User: How does a binder grip a helical surface where hydrophobic side chains lie among arginines, lysines and glutamates, covering the greasy parts without stranding a charge? My target is a sigma factor-like helix-turn-helix DNA-binding protein from Streptomyces, possibly a single domain of it, and my design is a 91-residue minibinder.

Target sequence: MPGNTPGEALRELKEQQRTVIRLMYYLECSVAQAAEHLGIPPGTVKSRAFYAVRALRKALEKQDVLGE

Starting binder: MDKETFDEIVDELIDILSDSGYSEKEIREAAALAVEKFKKEGLPPTAKGARKLKRRVGIRFLKKQLGKRRAKLFYLILIAIPILINIHLSD

Predicted starting complex, target first:
């Protein structure tokens, strides 16, 4: 389905967090590649990715990810 | 994945889930299950491998076997592991 659970939860994230998830999870960029793409330091990518996963967890908890 | 890396990933998952109400034991068990399923399916713990594994593991079947609460945990961990490994390997 085009609107699967992770895609819907991503809409609840901040733009910067959503972008990092797309780069690292869907496009499979390394930290270095994502840093180059975004024009930010690799350390910032790491911290942003960590908090993006945390935010995604919170968004998934609010949604019916199990498809009832 | 070696034992040391697994333990480090679990510690990060515990941090990510610190306010979720899942116990450390539950988080470790779900992470271990995810790693086991990657191995059983012959899939690497990369984002692509996780997406393939998600398609093969029916979420409704998983809910039936583990209950809704633990199935949700497993699903989140399946998304989180490749990202955390990617971060870990960047060192």
């Amino acid at each position: 389905m085009p609107g699967n659970t992770p895609g819907e939860a991503l809409r609840e994230l901040k733009e910067q967090q959503r972008t990092v998830i797309r780069l690292m999870y869907y496009l499979e960029c390394s930290v270095a590649q994502a840093a180059e793409h975004l024009g930010i330091p690799p350390g910032t990518v790491k911290s942003r990715a960590f908090y993006a996963v945390r935010a995604l967890r919170k968004a998934l908890e609010k949604q019916d990810v199990l498809g009832e | 994945m070696d034992k040391e890396t697994f333990d480090e990933i679990v510690d990060e998952l515990i941090d990510i889930l610190s306010d979720s109400g899942y116990s450390e034991k539950e988080i470790r068990e779900a992470a271990a299950l995810a790693v086991e399923k990657f191995k059983k399916e012959g899939l690497p713990p990369t984002a692509k491998g996780a997406r393939k594994l998600k398609r093969r593991v029916g979420i409704r079947f998983l809910k039936k076997q583990l209950g809704k609460r633990r199935a949700k945990l497993f699903y989140l961990i399946l998304i989180a592991i490749p990202i955390l490994i990617n971060i870990h390997l960047s060192d």

Expert: It has to match shape and charge together. Each step mutates the template, meaning the best binder so far, and is compared with it. All structures and effects here come from computation, not from experiment.

User: Does Ile16Thr sacrifice binding strength?

Expert: No, predicted strength is about the same. Ile16, in binder helix 1, lies against target Phe50, Val53 and Arg54, with backbone hydrogen bonds to Arg54 and Arg57. The smaller threonine keeps only the packing on Val53 and Arg54, but new contacts elsewhere, such as binder Glu12 on target Phe50, may compensate. The template is unchanged.

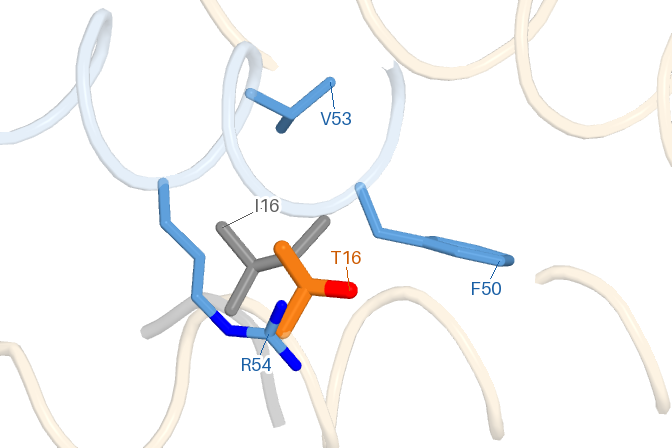
Ile16Thr beside target Phe50, Val53 and Arg54, with the old side chain gray, the new one orange and target residues blue. Each close-up shows one of several predicted models, with close polar atoms joined by dashes; the text follows the consensus of the predictions, so the two can differ.

User: How would you describe the impact of Ala80Leu on binding?

Expert: Positive, the prediction says. Ala80, in binder helix 5, only grazes target Val53, whereas leucine reaches target Arg57. Arginine has a hydrocarbon stem below its charged tip, and a longer nonpolar side chain probably helps by covering it. Leu80 joins the template.

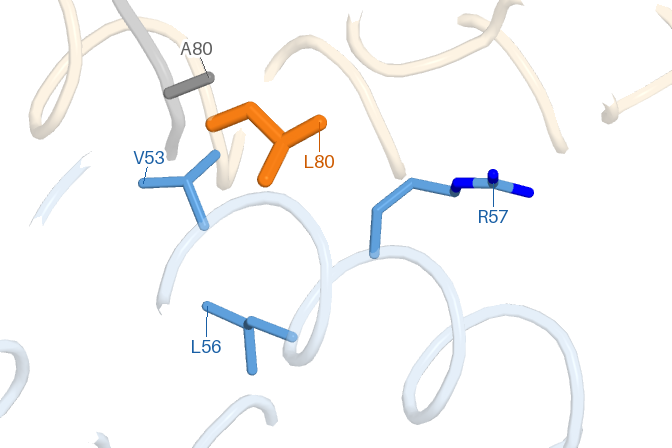
Ala80Leu with target Val53, Leu56 and Arg57.

User: Can you tell me whether Tyr75Met + Leu84Asp improves affinity?

Expert: No, predicted affinity drops sharply. In binder helix 5, methionine keeps the tyrosine's contact with target Leu66, but aspartate gives up the leucine's hold on target Phe50. A carboxylate is a poor partner for an aromatic face, which makes Asp84 the likelier cause, though the pair is not separated. Neither is kept.

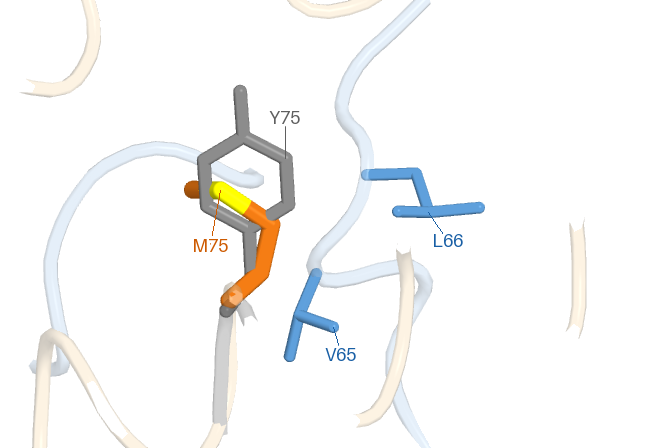
Tyr75Met with target Val65 and Leu66.

User: What does Leu17Tyr + Arg51Met + Ile87Trp do to affinity?

Expert: It greatly reduces predicted affinity, and the variant cannot be placed reliably on the target. In the template, Leu17 touches target Arg57, binder Arg51 has no stable partner, and binder Ile87 nestles among target Met24, Lys46, Ala49 and Phe50. Tryptophan may be too large for that hollow. The template stands.

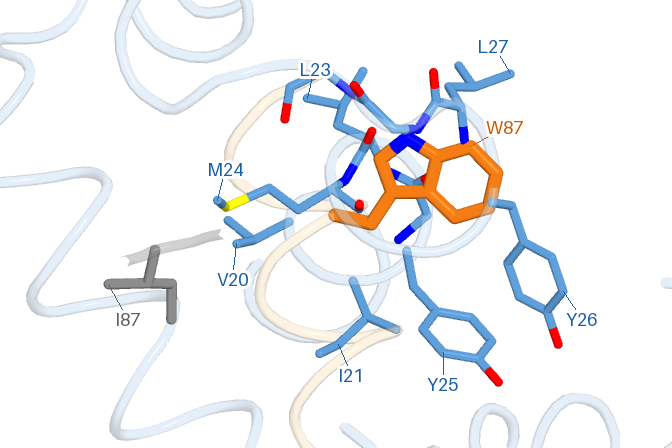
Ile87Trp laid onto the template's pose, with target residues Val20 through Cys29.

User: Does Ser20Lys + Asp91Tyr cost binding strength?

Expert: Yes, modelled strength falls. Both are binder loop positions. Lys20 rests on target Arg57 and Glu61, which serine hardly reaches, while Tyr91 replaces a salt bridge to target Lys46 with simple packing. Binder Asp19 also loses its bridge to target Lys58. The added contact seems not to repay the lost charge pairs, and both mutations are dropped.

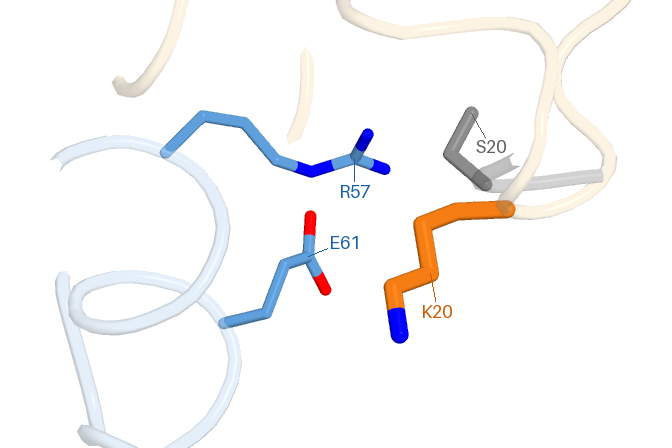
Ser20Lys with target Arg57 and Glu61.

User: What is the impact of Tyr22Phe + Lys72Tyr + Pro82Lys?

Expert: Strongly negative in the prediction, with no trustworthy bound structure to explain it. In the template, loop residue Tyr22 skims target Glu61. In binder helix 5, Lys72 hydrogen-bonds to that glutamate's backbone, and Pro82 sits on target Tyr25. Disturbing either helix contact could be costly. Nothing carries forward.

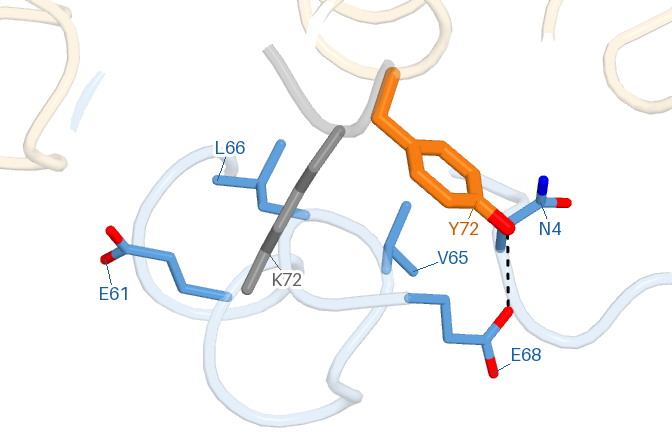
Lys72Tyr with target Glu61, Val65, Leu66 and Glu68.

User: Does Ser20Tyr + Ala47Phe + Ile79Val improve affinity?

Expert: No, computed affinity drops steeply. Binder Tyr20 gains a hydrogen bond to target Arg57, Phe47 in binder helix 3 reaches target Tyr26 as well as Tyr25, and binder Val79 still meets target Pro6 and Leu60. Those contacts do not explain the drop, though losses elsewhere might, including binder Leu84 on target Phe50. The set is discarded.

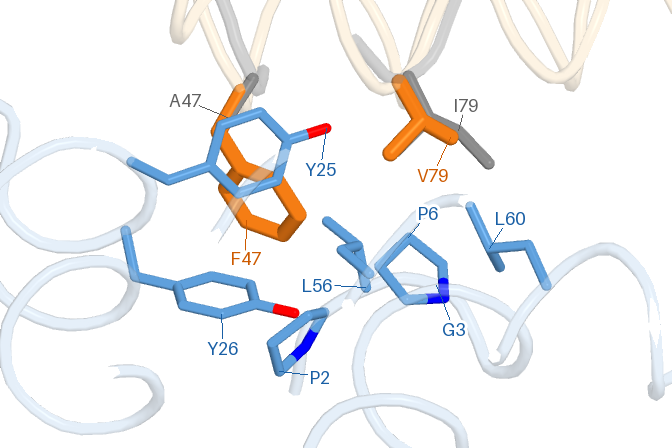
Ile79Val and Ala47Phe with target Pro6, Tyr25, Tyr26 and Leu60.

User: What does Leu17Phe do to affinity?

Expert: It leaves predicted affinity about where it is. Either side chain at this binder helix 1 position leans on target Arg57, so the ring appears to do much the same job as leucine. The template keeps Leu17.

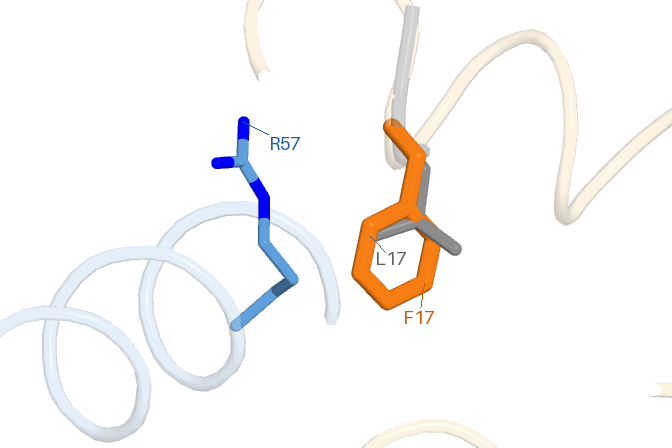
Leu17Phe with target Arg57.

User: Does Ile16Leu + Asp91Arg sacrifice binding strength?

Expert: Yes, binding is predicted to weaken. Binder Leu16 keeps the backbone hydrogen bond to target Arg57 but stops packing against it. Binder Arg91 forfeits the salt bridge to target Lys46, and the like charges may repel. That lost bridge recalls Asp91Tyr, although neither replacement comes alone. The template stays.

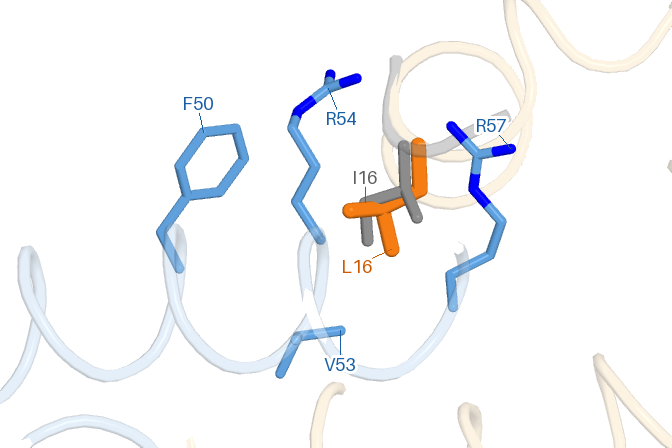
Ile16Leu with target Phe50, Val53, Arg54 and Arg57.

User: How would you describe the impact of Ile16Thr now that Leu80 is present?

Expert: Negligible, as modelled. Threonine loses the packing on target Arg54 but holds Val53 and Arg57, backbone hydrogen bond included. It branches at the same carbon as isoleucine, which may let it fill much the same space. It is not adopted at this step.

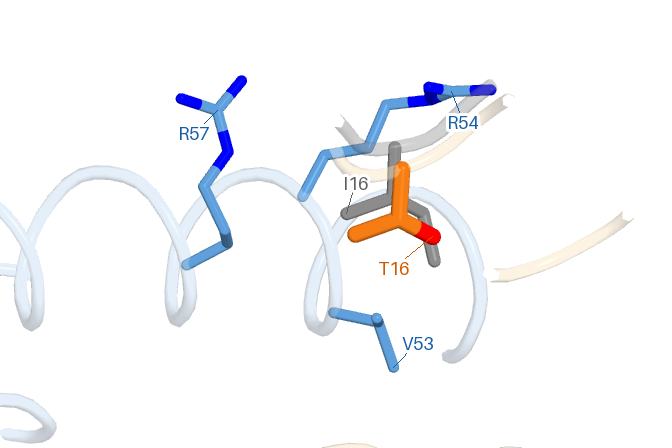
Ile16Thr with target Val53, Arg54 and Arg57.

User: Can you tell me whether Arg51Lys + Leu84Tyr improves affinity?

Expert: No, expected affinity is far lower. Binder position 51, in helix 3, has no lasting target contact either way. Binder Tyr84 meets target Val53 instead of Phe50, and binder Leu80 comes off target Arg57. The long, rigid ring probably fits poorly where leucine sits. Both mutations are left behind.

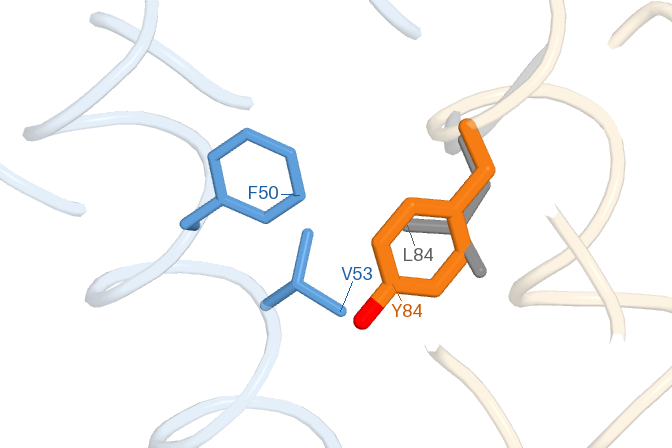
Leu84Tyr with target Phe50 and Val53.

User: What does Lys68Asn + Ala71Gln + Leu84Lys do to affinity?

Expert: It reduces predicted affinity severely, and no dependable binding arrangement emerges. In the template's helix 5, Lys68 brushes target Leu66, Ala71 rests against it, and Leu84 covers target Phe50. Putting a charge at binder position 84 is again a plausible cause, though the other mutations may contribute. None is retained.

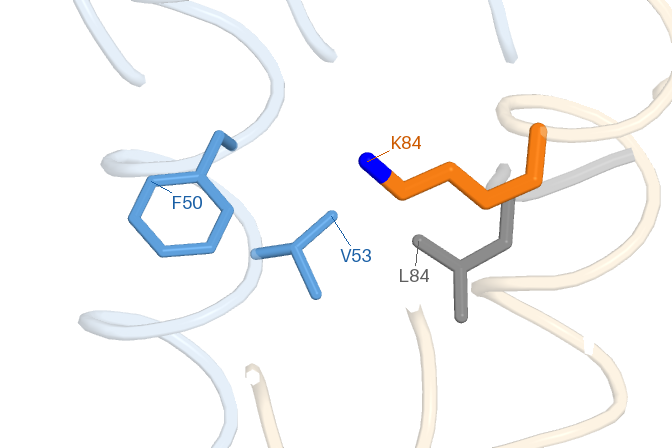
Leu84Lys with target Phe50 and Val53.

User: Does Arg51Val + Lys68Tyr + Ile87Phe give up binding strength?

Expert: Yes, computed strength declines. Binder Val51 only just reaches target Asn4 and Thr5, and binder Tyr68 settles on target Leu66. Binder Phe87 keeps target Met24 and Ala49 but loses Lys46 and Phe50, suggesting that a flat ring fills this hollow less well than isoleucine. The template is unchanged.

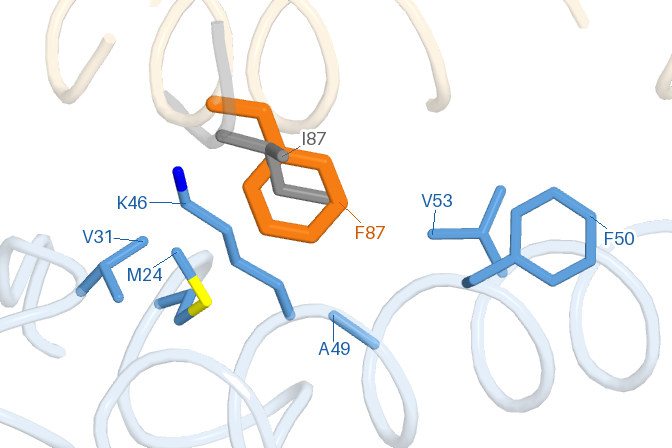
Ile87Phe with target Met24, Lys46, Ala49 and Phe50.

User: What is the impact of Leu17Phe + Tyr75Leu on binding?

Expert: Positive, according to the prediction. Binder Phe17 stays on target Arg57, while binder position 75 shifts from target Leu66 to Val65. Since Leu17Phe alone is neutral on this template, the gain seems to need Leu75, perhaps because a compact aliphatic group suits the target's nonpolar loop. Both enter the template.

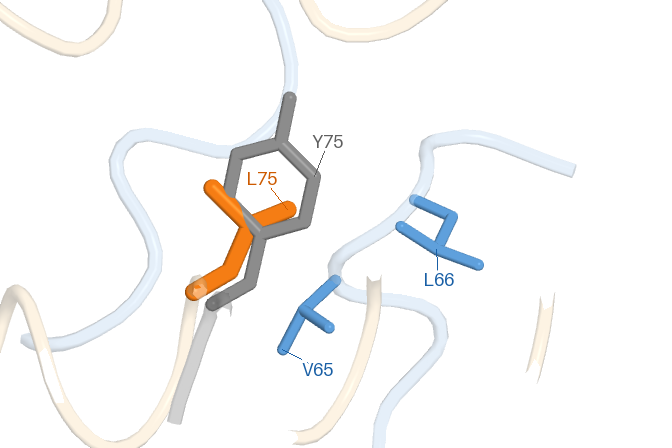
Tyr75Leu with target Val65 and Leu66.

User: Does Tyr22Phe + Arg55Glu improve affinity?

Expert: No, modelled affinity is roughly steady. Binder residue 22 remains at the fringe of target Glu61 with or without its hydroxyl. Residue 55, in binder helix 3, makes no consistent target contact, which probably explains why reversing its charge is tolerated. Neither is adopted.

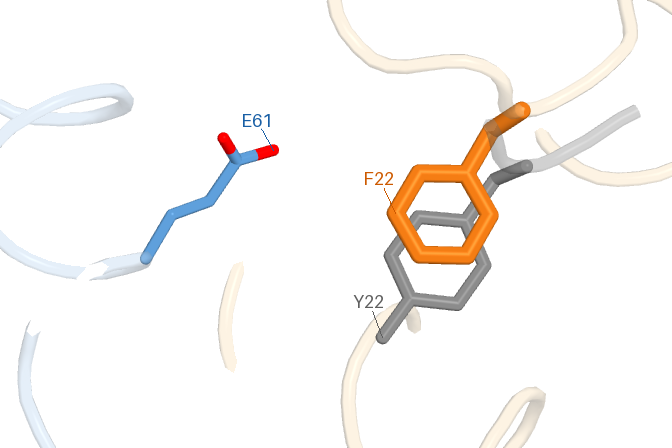
Tyr22Phe with target Glu61.

User: What does Lys63Arg + Ser90Pro do to affinity?

Expert: It lowers predicted affinity. Lys63, in binder helix 4, lies along target Leu66 and forms a salt bridge with target Glu68. Arginine keeps neither interaction, despite having the same charge. In the binder's tail, proline loses the serine's contact with target Val31. Either loss could matter, and the template stands.

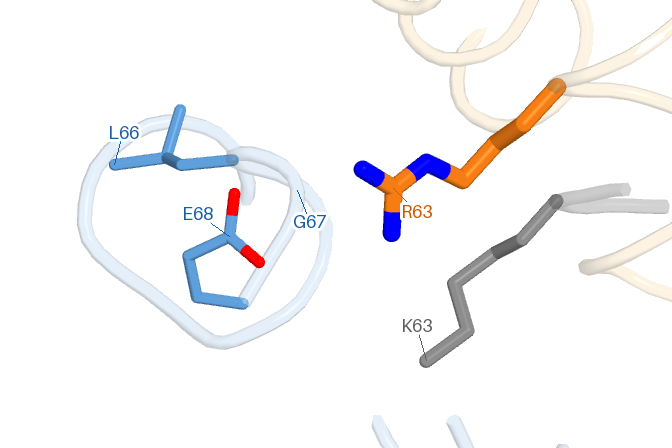
Lys63Arg with target Leu66, Gly67 and Glu68.

User: Does Phe17Leu + Leu76Lys sacrifice binding strength?

Expert: Yes, a great deal of predicted strength is lost. Binder residue 17 still touches target Arg57. Lys76, in binder helix 5, leaves target Leu60 and pairs with target Glu61, which loses its contacts with binder Lys72. The new salt bridge probably cannot replace the leucine's hydrophobic packing. Neither mutation is kept.

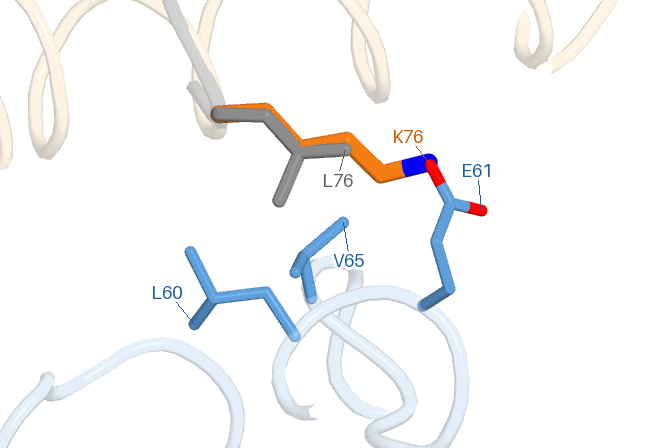
Leu76Lys with target Leu60, Glu61 and Val65.

User: How would you describe the impact of Ile16Thr + Ile59Val + His88Ile?

Expert: Positive, as computed. Binder Thr16 holds target Val53 and Arg57 but not Arg54, Val59 in binder helix 4 stays on target Leu66, and binder residue 88 has no firm target contact before or after. Its neighbor Ile87 gains packing on target Lys46, but the contacts do not clearly explain the improvement or single out one mutation. All three are carried forward.

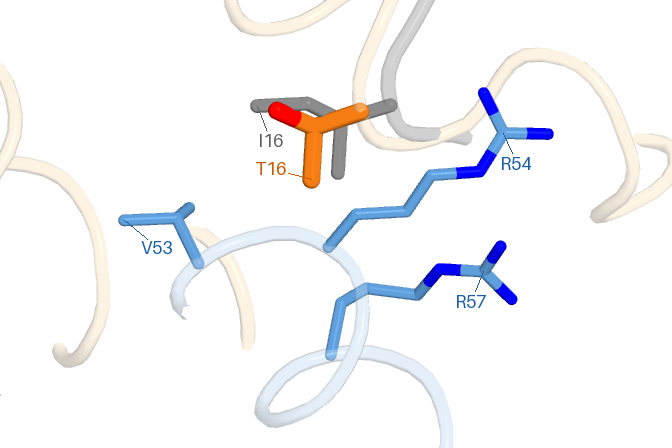
Ile16Thr with target Val53, Arg54 and Arg57.

User: Which design is best overall, and what does this target want from a binder?

Expert: The best carries Ile16Thr + Leu17Phe + Ile59Val + Tyr75Leu + Ala80Leu + His88Ile. It is predicted to bind far better than the starting design, with a confidently modelled interface.

Its sequence: MDKETFDEIVDELIDTFSDSGYSEKEIREAAALAVEKFKKEGLPPTAKGARKLKRRVGVRFLKKQLGKRRAKLFLLILILIPILINIILSD

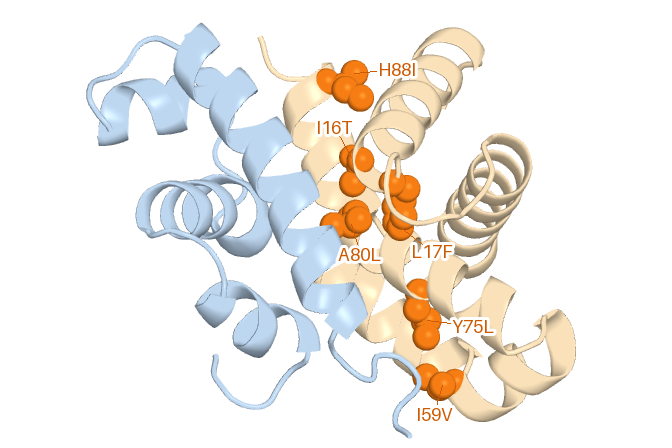
The whole final complex, with the target pale blue, the binder pale orange and side chains that differ from the start as orange spheres.

The predictions favor an aliphatic face on binder helix 5. Leu76 and Ile79 cover target Leu60, Leu80 meets target Leu56 and Arg57, Ile83 sits among target Ile21, Met24, Tyr25 and Val53, and Leu84 and Ile87 share target Phe50. Leucine is also favored at binder position 75, at least alongside Phe17. Binder helix 1 is more permissive, accepting isoleucine or threonine at 16 and leucine or phenylalanine at 17.

Around that core, the favored design supplies polar partners. Binder Asp19 pairs with target Arg54, Arg57 and Lys58, binder Lys63 and Lys68 pair with target Glu68, and binder Lys72 and Asn86 hydrogen-bond to the target's backbone. Binder Asp91 also seems worth keeping, although its bridge to target Lys46 is absent from the final model.

The predictions argue against lysine at binder position 76, charges at 84, aromatic rings at 84 or 87, and Lys63Arg + Ser90Pro. Each warning is inferred from combined mutations, but together they favor medium-sized aliphatic side chains at the center and complementary charges at the rim.